The target is the molybdopterin synthase subunit MoaD from Halanaerobium.

Target sequence: MALKVKFYSLFRINLKSSGTEYELDNEITIAELIEKLDQEYDGYFTQKLLEEDRSISAGAIILVNGHNVLHLDQLETKISNQDIVTLFPPSAGG

Starting antibody Fv, numbered sequentially along each chain: VH: QITLKESGPTLVKPTQTLTLTCTVSGFSRTKSANHWIRQPPGKALEWLGVILSNNSKYYNAAFMSRLTITKDNSKNQVVLTMNNMDPVDTATYYCARFPEKPKYGLYWGQGTLVTVSS VL: DIQMTQSPSSLSASVGDRVTITCKASQDIFSSLAWYQQKPGKAPKLLIYDASYRDTGVPDRFSGSGYGTDFTFTISSLQPEDIATYFCQQSFVLQLTFGQGTKLEIK

All structures and binding effects described here are computed predictions, and none has been measured.

The first trial, light-chain S32Y in CDR-L1, is expected to reduce affinity relative to the starting design. Ser32 hydrogen-bonds to the backbone of target Gly66. The tyrosine variant cannot be placed reliably, but a large ring probably fits poorly so close to the target's main chain. Serine stays.

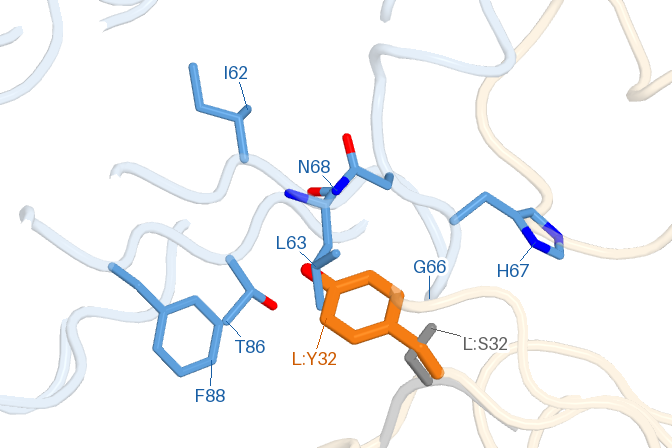
Light-chain S32Y is overlaid on the earlier pose, with the old side chain gray, the new one orange and target residues, including Gly66, His67 and Asn68, blue. Dashes in these pictures mark polar contacts in a single prediction; the text counts only contacts that most of the models share.

With heavy-chain N54D in CDR-H2, predicted binding is stronger. Asn54 only grazes target Gln74, and the aspartate has no lasting contact. Elsewhere, light-chain Ser91 gains packing against target His67, while heavy-chain Pro102 loses it against target Leu72. These contacts do not clearly explain the gain, but the swap joins the running best.

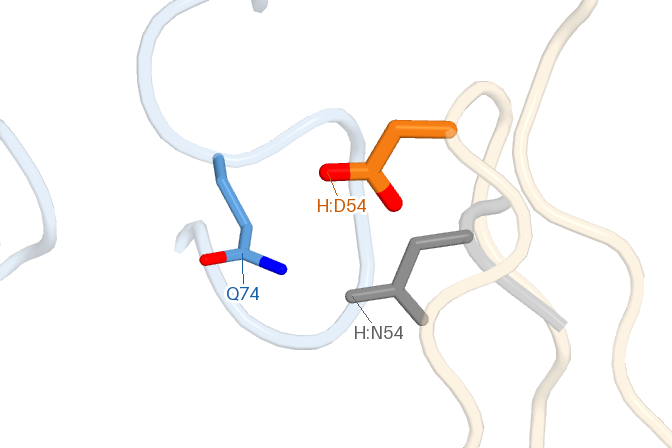
Heavy-chain N54D is shown with target Gln74.

Next, heavy-chain K103W + light-chain S91Y is predicted to destabilize the complex. In CDR-H3, Lys103 rests against target Thr77 and hydrogen-bonds through its backbone to target Asn65. In CDR-L3, Ser91 hydrogen-bonds to target Gly66, His67 and Asn68. Bulky aromatics may crowd this polar network, though the new pose is uncertain and neither swap can be blamed alone. Both are dropped.

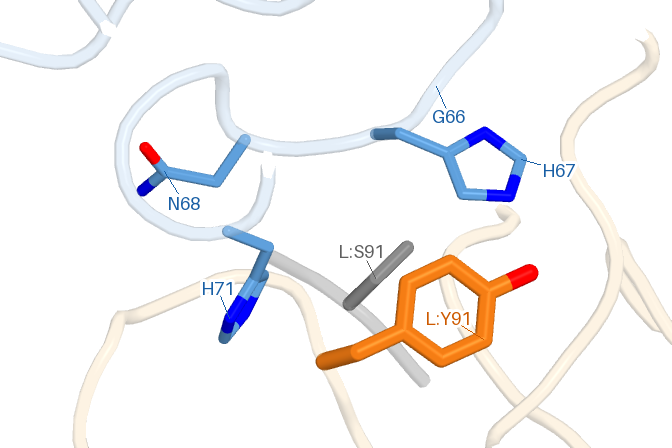
Light-chain S91Y appears beside target Gly66, His67, Asn68 and His71.

Light-chain Y53I, in CDR-L2, makes predicted binding weaker. Tyr53 lies against Ile84 on a target strand, and the variant has no dependable pose. Branched isoleucine may be a poor substitute for the flat ring, despite being hydrophobic. Tyrosine is retained.

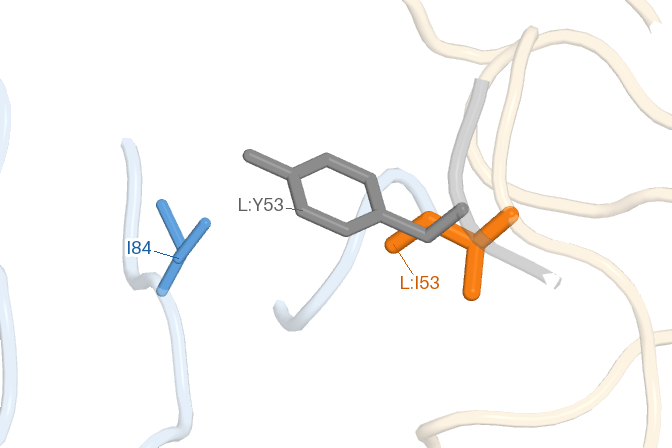
Light-chain Y53I is drawn with target Ile84.

Heavy-chain K103D is expected to reduce affinity sharply. Whether the contacts of Lys103 with target Asn65 and Thr77 survive is unclear, because the variant cannot be positioned with confidence. Aspartate could in principle keep a backbone hydrogen bond, so the likelier costs are the reversed charge and the loss of lysine's long hydrocarbon stem. The swap is discarded.

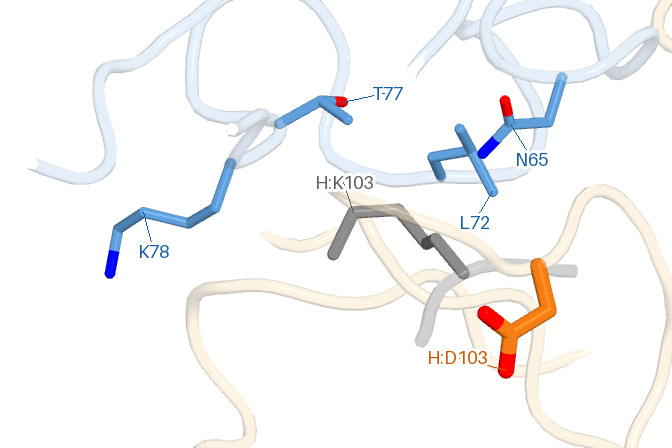
Heavy-chain K103D is laid onto the earlier pose near target Asn65, Leu72, Thr77 and Lys78.

Back in CDR-L2, light-chain Y53D is predicted to be damaging. The packing against target Ile84 disappears, and aspartate finds no stable partner in its place. Since isoleucine also fell short, the broad face of tyrosine seems to suit this spot. The running best keeps it.

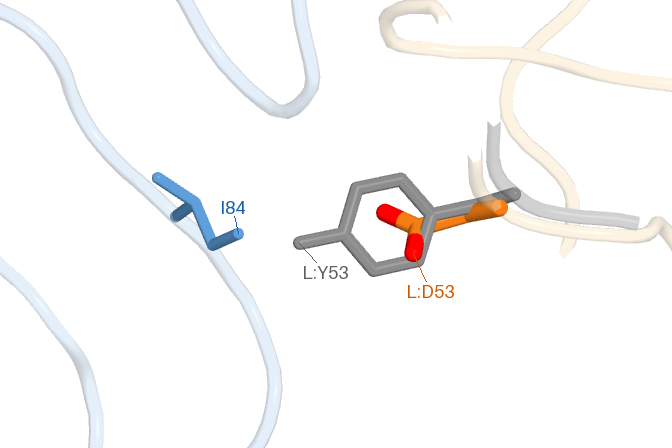
Light-chain Y53D is shown beside target Ile84.

For heavy-chain K103E + light-chain F30V, predicted binding is far weaker. The lysine contacts target Asn65 and Thr77, while Phe30 in CDR-L1 leans on target Tyr8 and Phe88. No trustworthy pose emerges. The charge reversal echoes K103D, and valine may be too small for the aromatic patch, but their effects cannot be separated. Neither is kept.

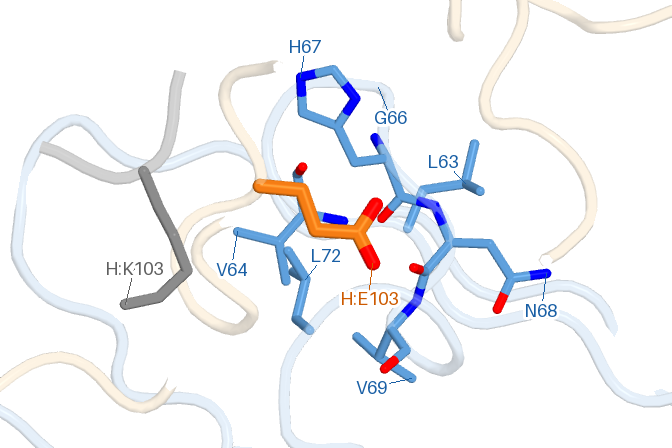
Heavy-chain K103E is superimposed on the earlier pose, with target residues including Val64, His67 and Leu72.

The framework swap light-chain Y49Q is expected to reduce affinity. Tyr49 packs against target Asn65, whereas glutamine hydrogen-bonds to target His67. Heavy-chain Tyr104 gains packing with target Val64, His67 and Leu72, but light-chain Tyr53 and Ser91 lose theirs with target Ile84 and His67, respectively. The new contacts apparently do not repay the losses, and Tyr49 remains.

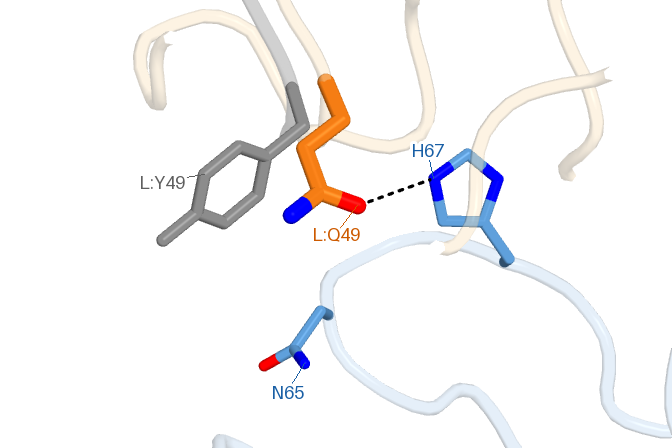
Light-chain Y49Q appears with target Asn65 and His67.

Light-chain D50L + L96F is predicted to be severely damaging. Asp50 in CDR-L2 sits against target Asn65 and Gly66, and Leu96 in CDR-L3 meets target His71. The variant's placement is unresolved. Leucine may suit the polar loop poorly, phenylalanine may crowd the histidine, or both. The pair is set aside.

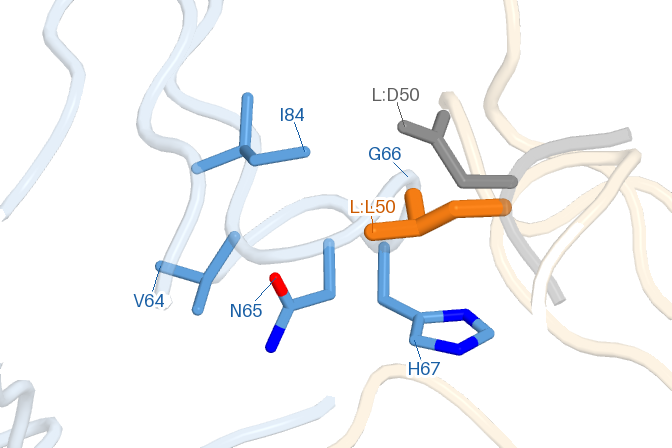
Light-chain D50L is overlaid on the earlier pose near target Asn65, Gly66 and their neighbours.

With heavy-chain S56G + G105R, predicted binding is greatly reduced. Ser56 in CDR-H2 just brushes target Gln74, as Gly105 in CDR-H3 does target His67. Such faint contacts explain little, and the new pose is unreliable. Arginine might lack room, or moving glycines in and out might reshape the loops. Both swaps are dropped.

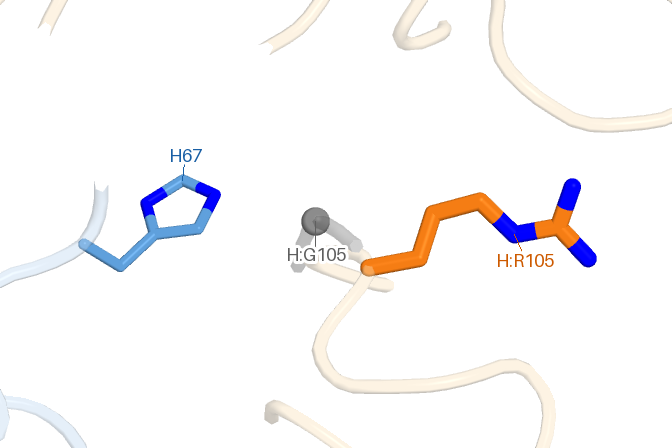
Heavy-chain G105R is drawn with target His67.

Heavy-chain E100R, in CDR-H3, is predicted to destabilize the complex substantially. Glu100 forms a salt bridge with target Lys78, although it also lies near the like-charged target Glu27. The variant yields no firm model, but arginine would presumably turn the attraction to that lysine into repulsion, outweighing any relief near the acid. Glutamate stays.

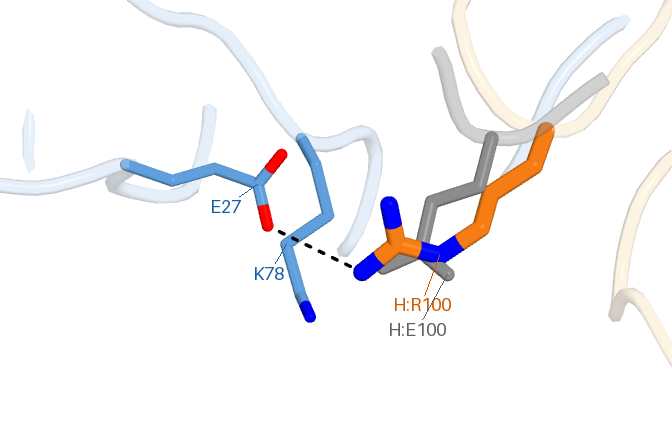
Heavy-chain E100R is shown with target Glu27 and Lys78.

In CDR-L3, light-chain F92L + L94S is expected to enhance affinity. Phe92 covers target Ile61, Leu63 and Phe88. Leucine keeps only the Ile61 packing, along with the backbone hydrogen bond to target Asn68. Leu94 touches target Leu70 and bonds through its backbone to target His71, while serine scarcely reaches that histidine. Thinner contacts do not account for the gain, and neither swap can take sole credit. Both enter the running best.

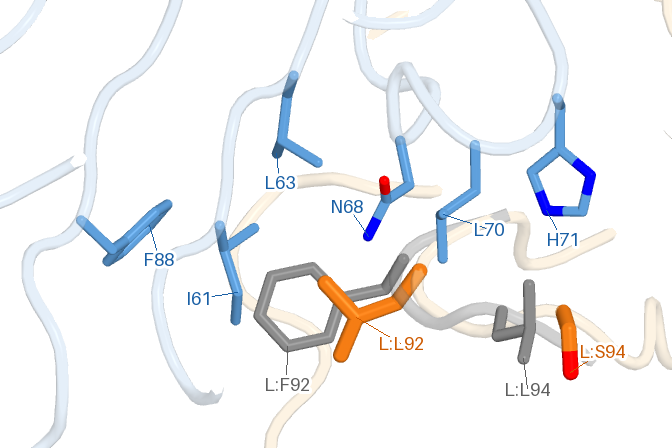
Light-chain F92L + L94S appears among target Ile61, Leu63, Asn68, Leu70, His71 and Phe88.

Predicted binding is weaker after heavy-chain E100D. Aspartate keeps the charge but loses the salt bridge to target Lys78, probably because it is one carbon shorter. A hydrogen bond from heavy-chain His35 to target His71 also goes, as does the packing of heavy-chain Lys103 against target Thr77. Reach appears to matter alongside charge, and Glu100 is retained.

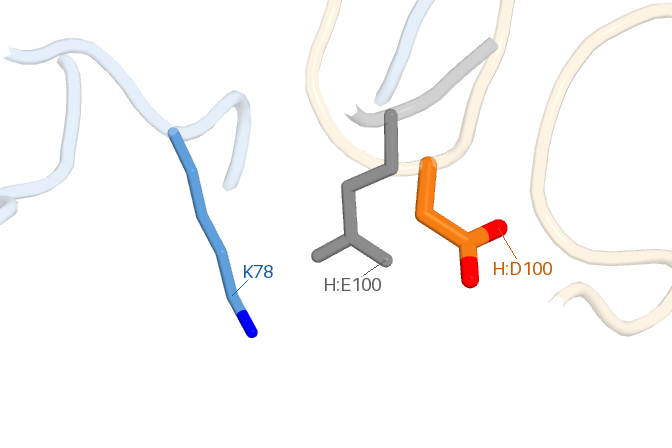
Heavy-chain E100D is drawn with target Lys78.

Light-chain L92H is expected to reduce affinity by a wide margin. Leu92 nestles against target Ile61, with its backbone bonded to target Asn68. The histidine variant has no convincing pose. Both leucine and the earlier phenylalanine are nonpolar, which suggests that a polar ring is a poor match for this hydrophobic patch. Leucine stays.

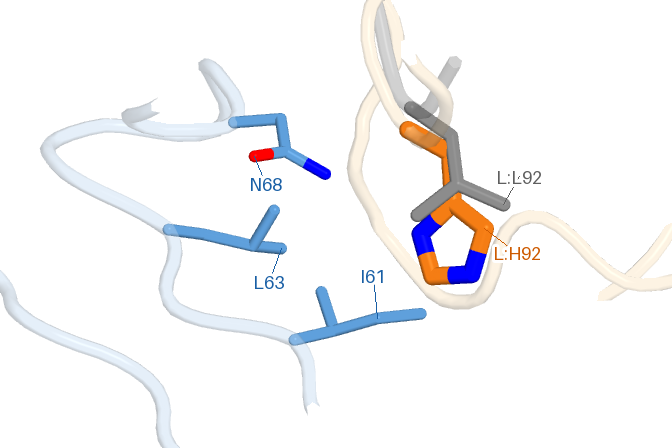
Light-chain L92H is shown near target Ile61, Leu63 and Asn68.

Light-chain F30I is predicted to be advantageous. In the running best, Phe30 now packs only against target Phe88, whereas isoleucine engages both target Tyr8 and Phe88. Heavy-chain Ser53 also gains a hydrogen bond to target Asp73. The compact, branched side chain may fit the two rings better, and the swap is carried forward.

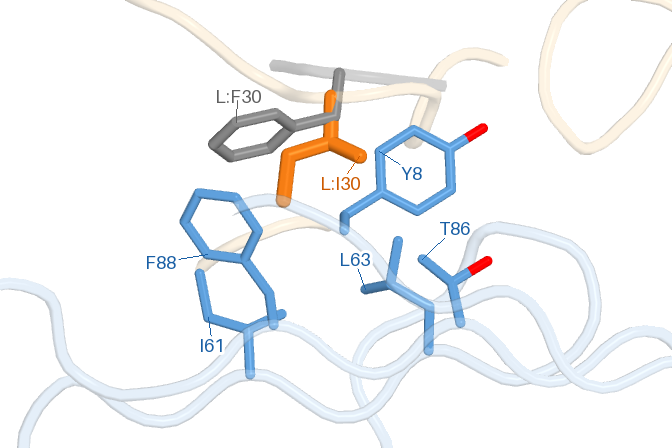
Light-chain F30I appears with target Tyr8, Ile61, Leu63, Thr86 and Phe88.

With light-chain I30V + S31T, predicted binding is much weaker. The pose shifts, and Val30 meets target Ile61 instead of Tyr8 and Phe88. Ser31 lightly touches target Gly66, but threonine holds no steady contact. Light-chain Leu92 picks up target Phe88, while heavy-chain Lys103 loses target Asn65, Thr77 and Lys78. Valine may be too short, although both trials containing it include another swap. The pair is discarded.

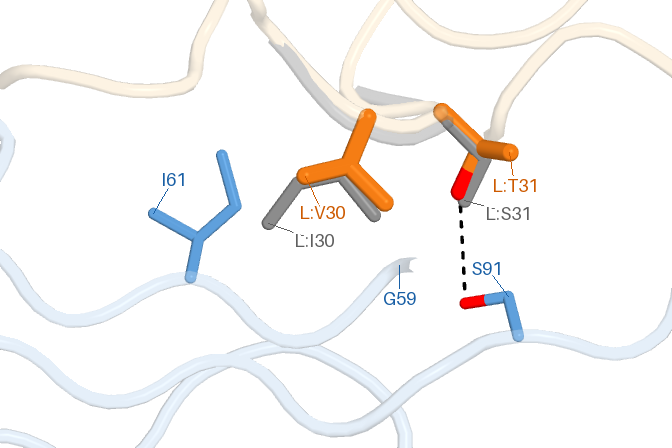
Light-chain I30V + S31T is shown with the old binder laid onto the new pose, beside target Gly59, Ile61 and Ser91.

Heavy-chain K101T, in CDR-H3, is predicted to be highly damaging. Lys101 only skims target Glu27 and Ser80, and the variant cannot be placed securely, so contacts hardly explain so large a loss. Longer-range attraction to the glutamate may matter, or branched threonine may distort the loop. Lysine is kept.

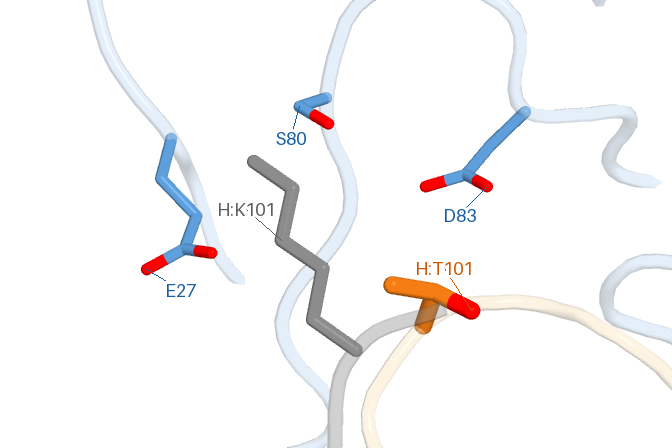
Heavy-chain K101T is overlaid on the earlier pose near target Glu27, Ser80 and Asp83.

The best design overall carries heavy-chain N54D and light-chain F30I + F92L + L94S. Its predicted binding is far stronger than that of the starting design, and its interface is modelled with confidence.

Final sequence: VH: QITLKESGPTLVKPTQTLTLTCTVSGFSRTKSANHWIRQPPGKALEWLGVILSDNSKYYNAAFMSRLTITKDNSKNQVVLTMNNMDPVDTATYYCARFPEKPKYGLYWGQGTLVTVSS VL: DIQMTQSPSSLSASVGDRVTITCKASQDIISSLAWYQQKPGKAPKLLIYDASYRDTGVPDRFSGSGYGTDFTFTISSLQPEDIATYFCQQSLVSQLTFGQGTKLEIK

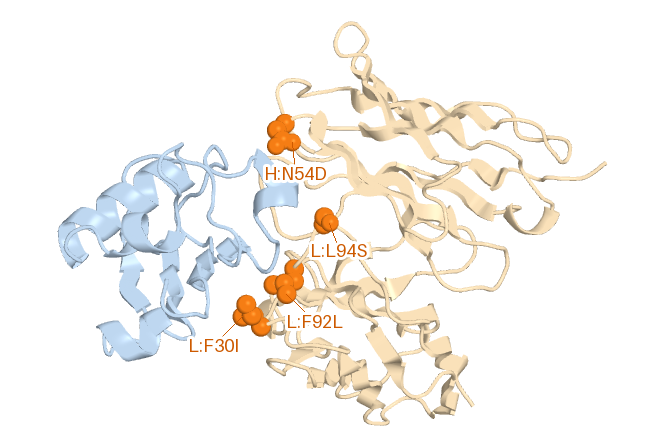
The final complex shows the target in pale blue, the binder in pale orange and the side chains that differ from the start as orange spheres.

Against this target, the predictions favor a close polar fit to its Asn65 to Asn68 loop. Small light-chain Ser32 and Ser91 hydrogen-bond there, supported by the backbones of heavy-chain Lys103 and Tyr104 and by light-chain Asp50, which also forms a salt bridge with target Lys6.

Around that loop, they favor medium-sized hydrophobic side chains: light-chain Ile30 on target Tyr8 and Phe88, light-chain Leu92 on target Ile61 and Leu63, and light-chain Leu96 on target His71, which heavy-chain His35 and Phe98 also contact. Tyrosine is preferred at light-chain positions 49 and 53. CDR-H3 fares best with a glutamate at 100 that reaches target Lys78, plus lysines at 101 and 103. Heavy-chain Asp54 and light-chain Ser94 belong to the favored design without an evident contact role.

The predictions argue against bulk at light-chain position 32, histidine at light-chain position 92, shortening heavy-chain Glu100 and reversing the charge at heavy-chain positions 100 or 103. They also caution against assuming that a residue with little direct contact is free to change.